The target was a putative bacterial tRNA (cytidine(34)-2'-O)-methyltransferase.

Target sequence: MKIILFKPEIPQNTGNIIRTCCVTNSNLSIVTPSSFSFSQRQLKRASLDYLKFEIEKIDDLEKYLENKDNFYFFSSKAKQLYTEVDYNKDSILIFGNETSGLPDVFFKKYSDKFVTIPMKENERCLNLSNSVSIGLYEALRQNNFSF

Starting nanobody, numbered sequentially along the chain: QVQLQESGGGLVQAGGSLRLSCAASERNVNLKGMGWFRQGPGKEREFAAAISKYSKKTYYADSVKGRFTISRDNDKNTVYLQMNSLKPDDTAVYYCAADEEGGNTDPSPESVYDYWGQGTQVTVSS

Co-folded model of the target and the binder:
């Protein structure tokens, strides 16, 4: 699996996501610019024993996705449930930043690729690291937890 | 080992209908793709239809679009092929196929599938 974070804003959330990606053998990419960066020391600490964990930087998400076919955007605005799409081992799961989520242009362009994690009515969004864990583990479940 | 068992084949007049079923021997196996192939007399085996597990997205060969409908019951690991407006050219052995890995945007190649049934004969008389 690959996780893409769109311009993340809170280092602690990204640190938790790094740990989740390490233990699931998943890749992490970040759409830049972000409001922070991780040093090699911070990456080592976040990943614990995974000294070779690398974060890919993406400057243009739309161009990056041009040759991809199995990717999904997680947004509370979507109506399609995150469980009602088909994930493969190479699926790309895309999450918005903590304050503004994903730009509306992506919802307009990729509307059939948007999924939601269901929540109680009138609730705000889940924490970014929690949303990543829920989405990633559904994709892993569909692939028989094959790390 | 997963075994696929087809049923519902037989003889039918042109313009008629048949419904094929295919059940997997094990219900606990995760068959993410299921589909149907067919082999007419003197022809190579060709793709007919497929369906995914979670979105239930359907795929059809052009030769069967609008006449055939694929569906599945995930709880039973069973796939169905409803064949309407049958033509003599639909005469073939119909094979059930299943795939554990899933995730192909094109389910038509035979190489996608890990498991195959024995086949069931469909004969359409004029």
């Amino acid at each position: 699996m690959k996780i893409i974070l769109f311009k993340p804003e809170i280092p602690q959330n990204t640190g938790n996501i790094i740990r989740t990606c390490c233990v699931t053998n998943s890749n992490l990419s970040i759409v830049t610019p972000s409001s922070f960066s991780f040093s090699q020391r911070q990456l080592k600490r976040a990943s614990l024993d995974y000294l070779k964990f690398e974060i890919e930087k993406i400057d243009d998400l739309e161009k990056y996705l041009e040759n991809k076919d199995n990717f999904y955007f997680f947004s509370s605005k979507a109506k399609q449930l995150y469980t009602e799409v088909d994930y493969n081992k190479d699926s790309i799961l895309i999450f918005g930043n903590e304050t503004s989520g994903l730009p509306d242009v992506f919802f307009k362009k990729y509307s059939d690729k948007f999924v939601t994690i269901p929540m109680k009515e009138n609730e705000r969004c889940l924490n970014l690291s929690n949303s990543v864990s829920i989405g990633l583990y559904e994709a892993l479940r569909q692939n028989n937890f094959s790390f | 080992q997963v075994q696929l068992q087809e049923s519902g084949g037989g003889l039918v007049q042109a313009g008629g209908s048949l419904r094929l079923s295919c059940a997997a021997s094990e219900r606990n196996v995760n068959l993410k793709g299921m589909g149907w192939f067919r082999q007419g007399p003197g022809k190579e085996r060709e793709f007919a239809a497929a369906i995914s597990k979670y979105s239930k997205k359907t795929y059809y060969a052009d030769s069967v679009k609008g006449r055939f409908t694929i569906s599945r019951d995930n709880d039973k690991n069973t796939v169905y092929l409803q064949m309407n407006s049958l033509k003599p050219d639909d005469t073939a052995v119909y094979y059930c196929a299943a795939d554990e890995e899933g995730g192909n945007t094109d389910p038509s190649p035979e190489s996608v599938y890990d498991y195959w049934g024995q086949g069931t004969q469909v004969t359409v008389s004029s």

Every structure and effect on binding described here was computed rather than measured.

The first mutant carried G102F/N104K, both in CDR3. G102 had only grazed target N88, and N104 had no steady contact. The mutant was predicted to outperform the starting design and became the parent. Neither new side chain engaged the target steadily, and binder T105 lost its hydrogen bond to target D69, so the contacts did not explain the gain.

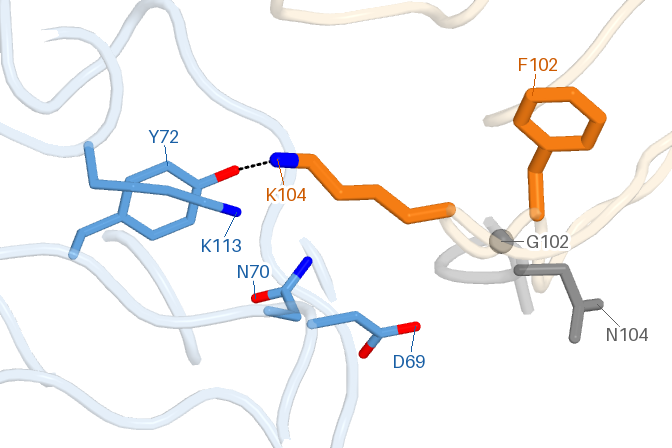
G102F/N104K near target D69, N70, Y72 and K113, with old side chains gray, new ones orange and target residues blue. Dashes in these pictures mark polar contacts in a single prediction; the text goes by what most predictions agree on, which may be fewer bonds.

K53Y/E101K replaced a CDR2 lysine that brushed target D86 and a CDR3 glutamate that formed a salt bridge with target K89. The model suggested that these swaps severely hindered recognition. No reliable pose emerged. A lysine at 101 would plausibly repel K89, although K53Y may also have contributed.

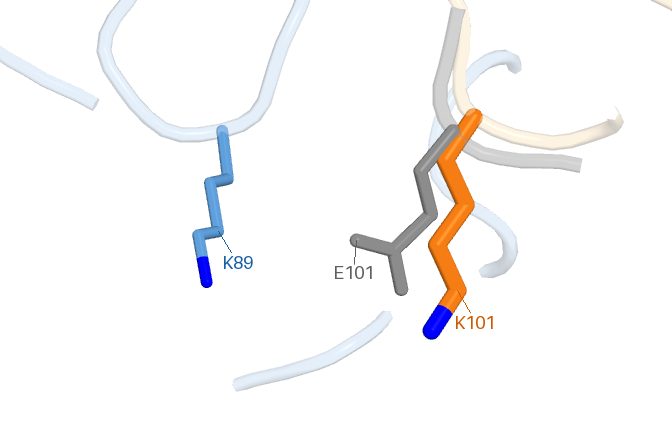
E101K beside target K89.

N30S/K53H changed CDR1 and CDR2. N30 had hydrogen-bonded to target N144 and the backbone of Q142, while K53 lay at the edge of D86. Given these swaps, the nanobody was expected to bind far worse. H53 remained peripheral, and S30 made only glancing contact, probably because serine was too short to replace the asparagine's bonds.

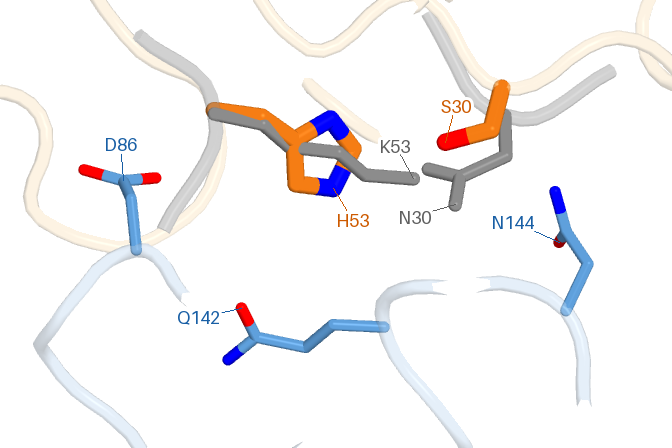
N30S/K53H with target D86, Q142 and N144.

N30D/S55N altered the same asparagine along with CDR2 residue S55, which lay against target V85 and hydrogen-bonded to D86 through both backbone and side chain. Its predicted performance fell far below the parent's. The complex could not be modelled with confidence, leaving it uncertain which swap disturbed its polar contacts more.

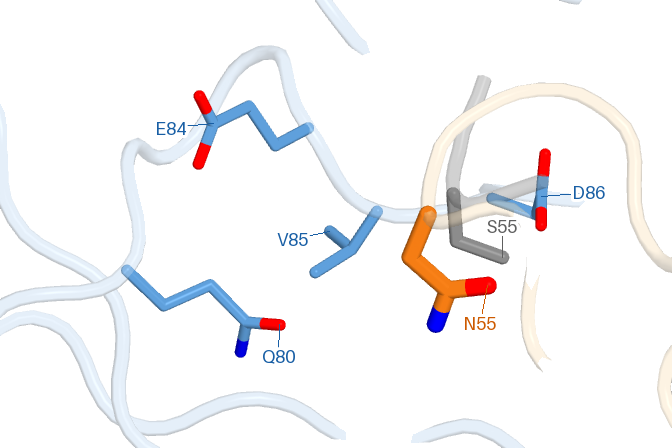
S55N with target Q80, E84, V85 and D86.

In K32R/E100R, the original CDR1 lysine had hydrogen-bonded to target N143 and the backbone of Y87, whereas E100 in CDR3 had no steady partner. Modelling indicated enhanced recognition, and this mutant became the parent. R32 kept the lysine's bonds, packed against Q142 and bonded to its backbone and side chain. R100 only skimmed N144, and binder F102 settled against target D86. Arginine's broad, donor-rich guanidinium group probably suited this polar helix end, though the gain belonged to the pair.

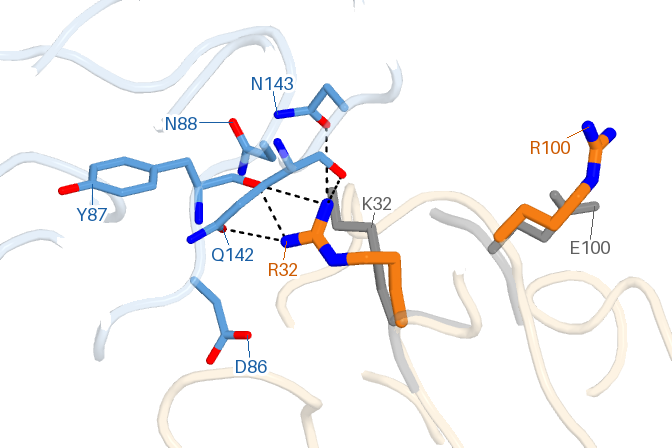
K32R/E100R with target D86, Y87, N88, Q142 and N143.

N30D/R32K changed both CDR1 residues that gripped the target around Q142. With these swaps, the binder was predicted to hold the target much more weakly. D30 lost its hydrogen bonds, and K32 kept most of arginine's but missed the Q142 side chain. In CDR3, the E101 salt bridge and the packing of F102 and T105 also disappeared. Aspartate normally cannot donate a side-chain hydrogen bond to a backbone carbonyl, which may explain part of the loss.

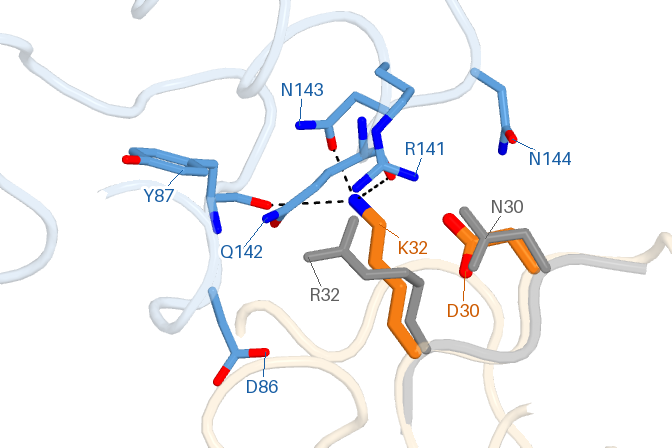
N30D/R32K with target D86, Y87 and R141 through N144.

G33T/S111G swapped a CDR1 residue and a CDR3 residue, neither in steady contact with the target. The mutant roughly matched the parent in the predictions and was not carried forward. Both positions stayed clear of the target, which probably explained their tolerance. Binder R32 gained a salt bridge to target D86 without evident benefit.

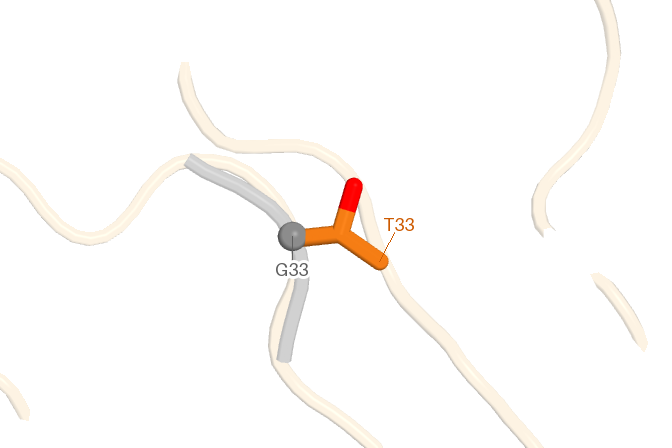
G33T, with no target residue close enough to be drawn.

T105S/P109G lay within CDR3, where T105 had rested against target D69 and P109 had no lasting contact. The model suggested little effect on recognition, and the parent was retained. Neither new residue held the target, implying that the packing against D69 was dispensable.

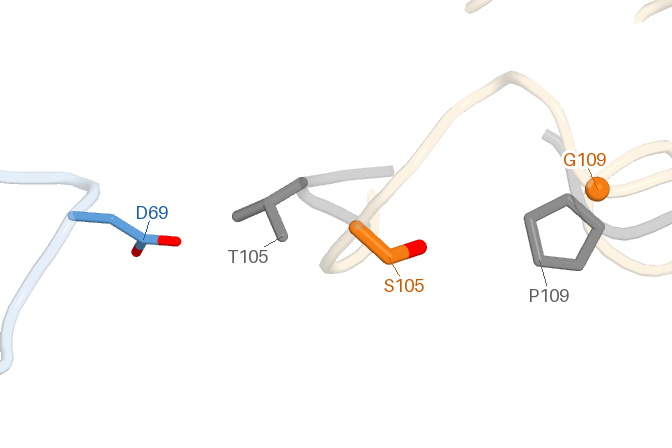
T105S/P109G with target D69.

R32S/T105G shortened the arginine that bonded to target Y87, Q142 and N143, and the threonine beside D69. A binder given these swaps was expected to bind far worse. S32 and G105 scarcely reached the target, N30 lost its bond to N144, and F102 left D86. New contacts from binder Y54, E101 and G103 to target R141, K89 and N88, respectively, did not compensate. Since losing the D69 packing had been tolerated before, removal of the arginine was the likelier cause.

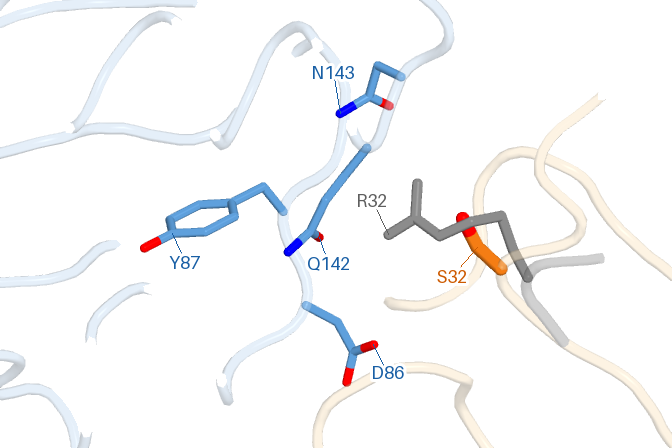
R32S with target D86, Y87, Q142 and N143.

G33T/T105S combined swaps at the noncontacting CDR1 glycine and the threonine that packed against target D69. This mutant was predicted to surpass the parent and took its place. S105 hydrogen-bonded to D69, while T33 made no steady contact. Each swap had already appeared in a neutral mutant, where S105 had formed no such bond. Threonine may have stiffened CDR1 and helped position the binder, but neither swap alone could be credited.

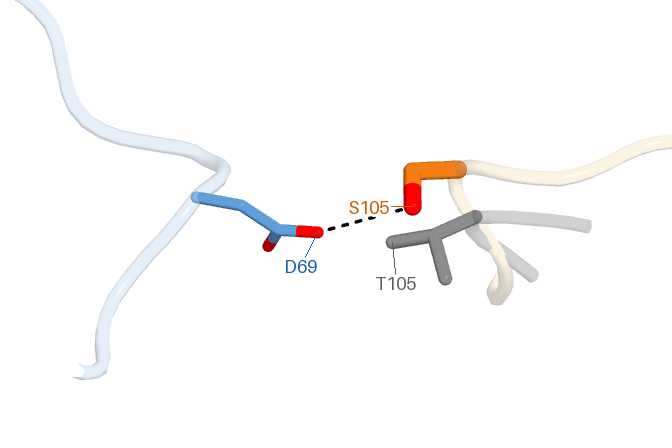
T105S beside target D69.

N30D/Y54F changed the asparagine bonded to target Q142 and N144, together with a CDR2 tyrosine that packed against Q142 and bonded to D86 through its backbone. Modelling indicated poorer recognition. F54 preserved the tyrosine's contacts, whereas D30 kept the bond to N144 but lost that to the Q142 backbone. The missing amide donor was again a plausible cause.

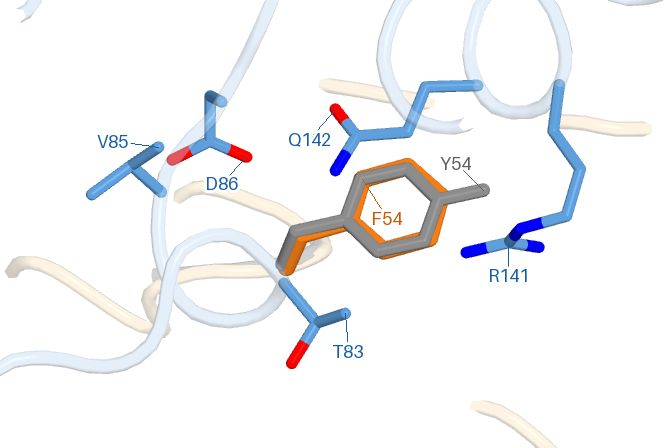
Y54F with target T83, V85, D86, R141 and Q142.

S52R/S55D replaced the CDR2 serines whose hydroxyls hydrogen-bonded to target D86. With this pair, binding was expected to be much weaker. R52 merely packed against D86, and D55 kept its backbone bond but placed a negative charge beside the target's carboxylate. A new salt bridge from R32 to D86 did not rescue the mutant. Lost hydroxyls and charge repulsion probably both mattered.

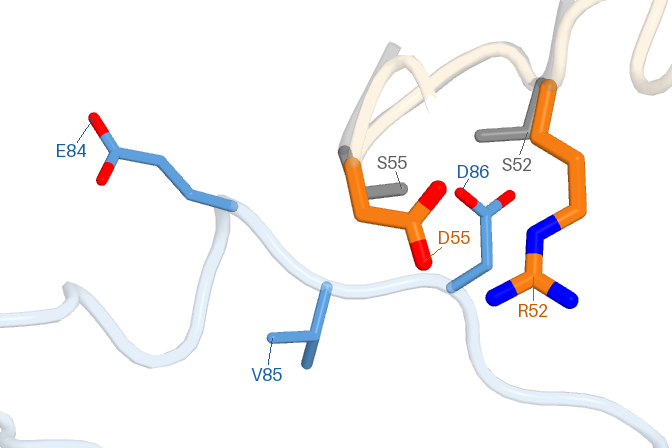
S52R/S55D with target E84, V85 and D86.

Y54F/S55N altered the tyrosine lying against target Q142 and the adjacent serine, both of which bonded to D86. The mutant was predicted to underperform the parent by a wide margin. F54 kept the tyrosine's contacts and also packed against D86, and R32 again formed a salt bridge there. N55, however, retained only its backbone bond, suggesting that a small hydroxyl fitted this carboxylate better than a longer amide.

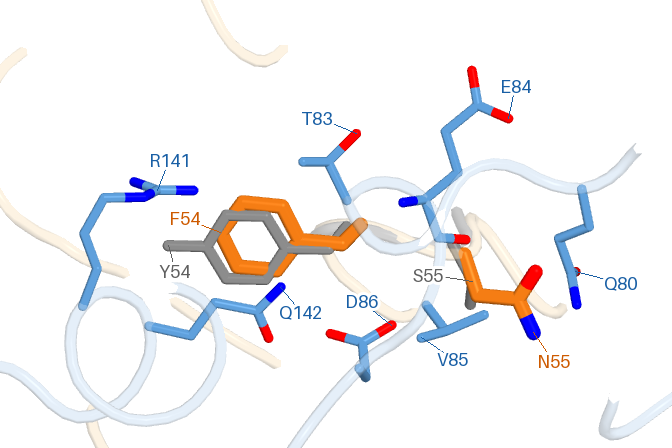
Y54F/S55N with target Q80, T83 through D86, R141 and Q142.

R32K/Y54N replaced the arginine and tyrosine that both packed against target Q142. The model pointed to sharply reduced recognition. N54 kept the tyrosine's contacts and added bonds to the backbones of T83 and V85, but K32 lost the packing and side-chain bond to Q142. Binder N30 released N144, and F102 shifted from D86 to K89. The added hydrogen bonds apparently could not make up for the loss of the broad arginine and aromatic side chains.

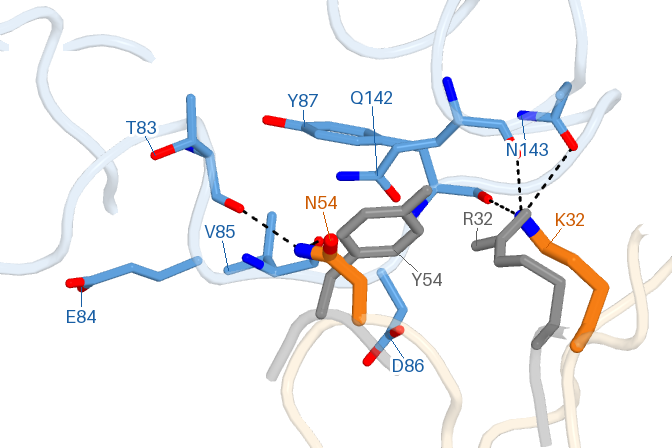
R32K/Y54N with target T83 through Y87, Q142 and N143.

R32K/S52G changed the same arginine and a serine that hydrogen-bonded to target D86. Given these swaps, the nanobody was predicted to bind far worse. K32 held Y87 and N143 but lost Q142, G52 hardly reached D86, and N30 again released N144. CDR3 made new contacts with D69, N88 and K89, which seemingly could not substitute for those lost in CDR1 and CDR2.

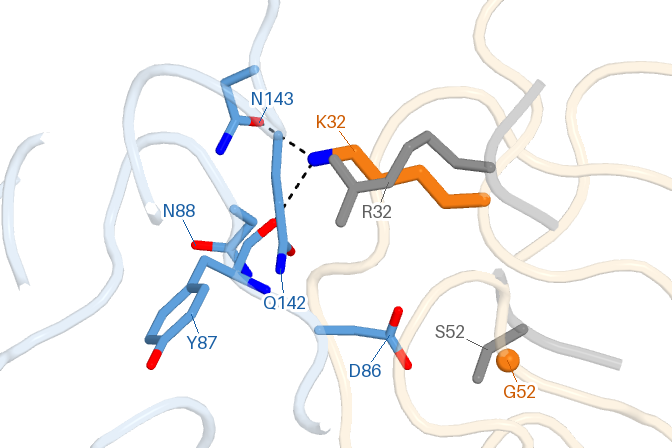
R32K/S52G with target D86, Y87, N88, Q142 and N143.

The best design overall therefore carried K32R/G33T/E100R/G102F/N104K/T105S. It had a confidently modelled interface and was predicted to bind far better than the starting nanobody.

Final sequence: QVQLQESGGGLVQAGGSLRLSCAASERNVNLRTMGWFRQGPGKEREFAAAISKYSKKTYYADSVKGRFTISRDNDKNTVYLQMNSLKPDDTAVYYCAADREFGKSDPSPESVYDYWGQGTQVTVSS

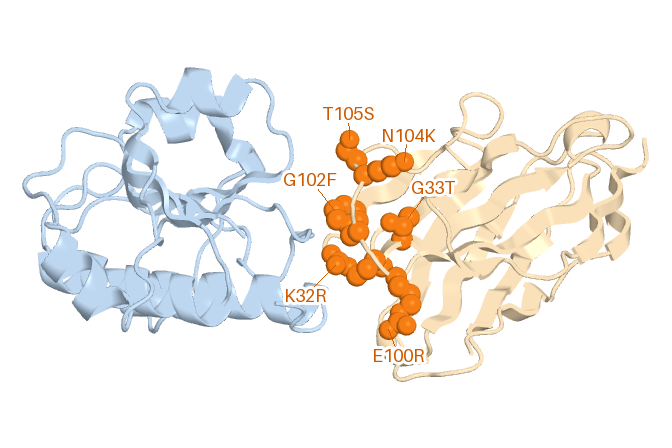
The final complex, with the target pale blue, the binder pale orange and side chains that differ from the start shown as orange spheres.

Although the swaps were always tested in pairs, the predictions consistently favored a binder that supplied hydrogen-bond donors to the target's D86 loop and the helix end around Q142. In CDR1, they favored asparagine at 30, bridging Q142 and N144, and arginine at 32, linking Y87 to Q142 and N143. In CDR2, they favored small hydroxyls at 52 and 55 for D86, with tyrosine at 54 against Q142. CDR3 was more forgiving, and the preferred design placed an acidic residue at 101 opposite K89, an aromatic ring at 102 against D86 and N88, and serine at 105 beside D69. The predictions disfavored mutants with serine or aspartate at 30, a shorter side chain at 32, a positive charge facing K89, or replacements for the serines at 52 and 55, including an acid next to D86. New contacts elsewhere did not offset losses at these positions.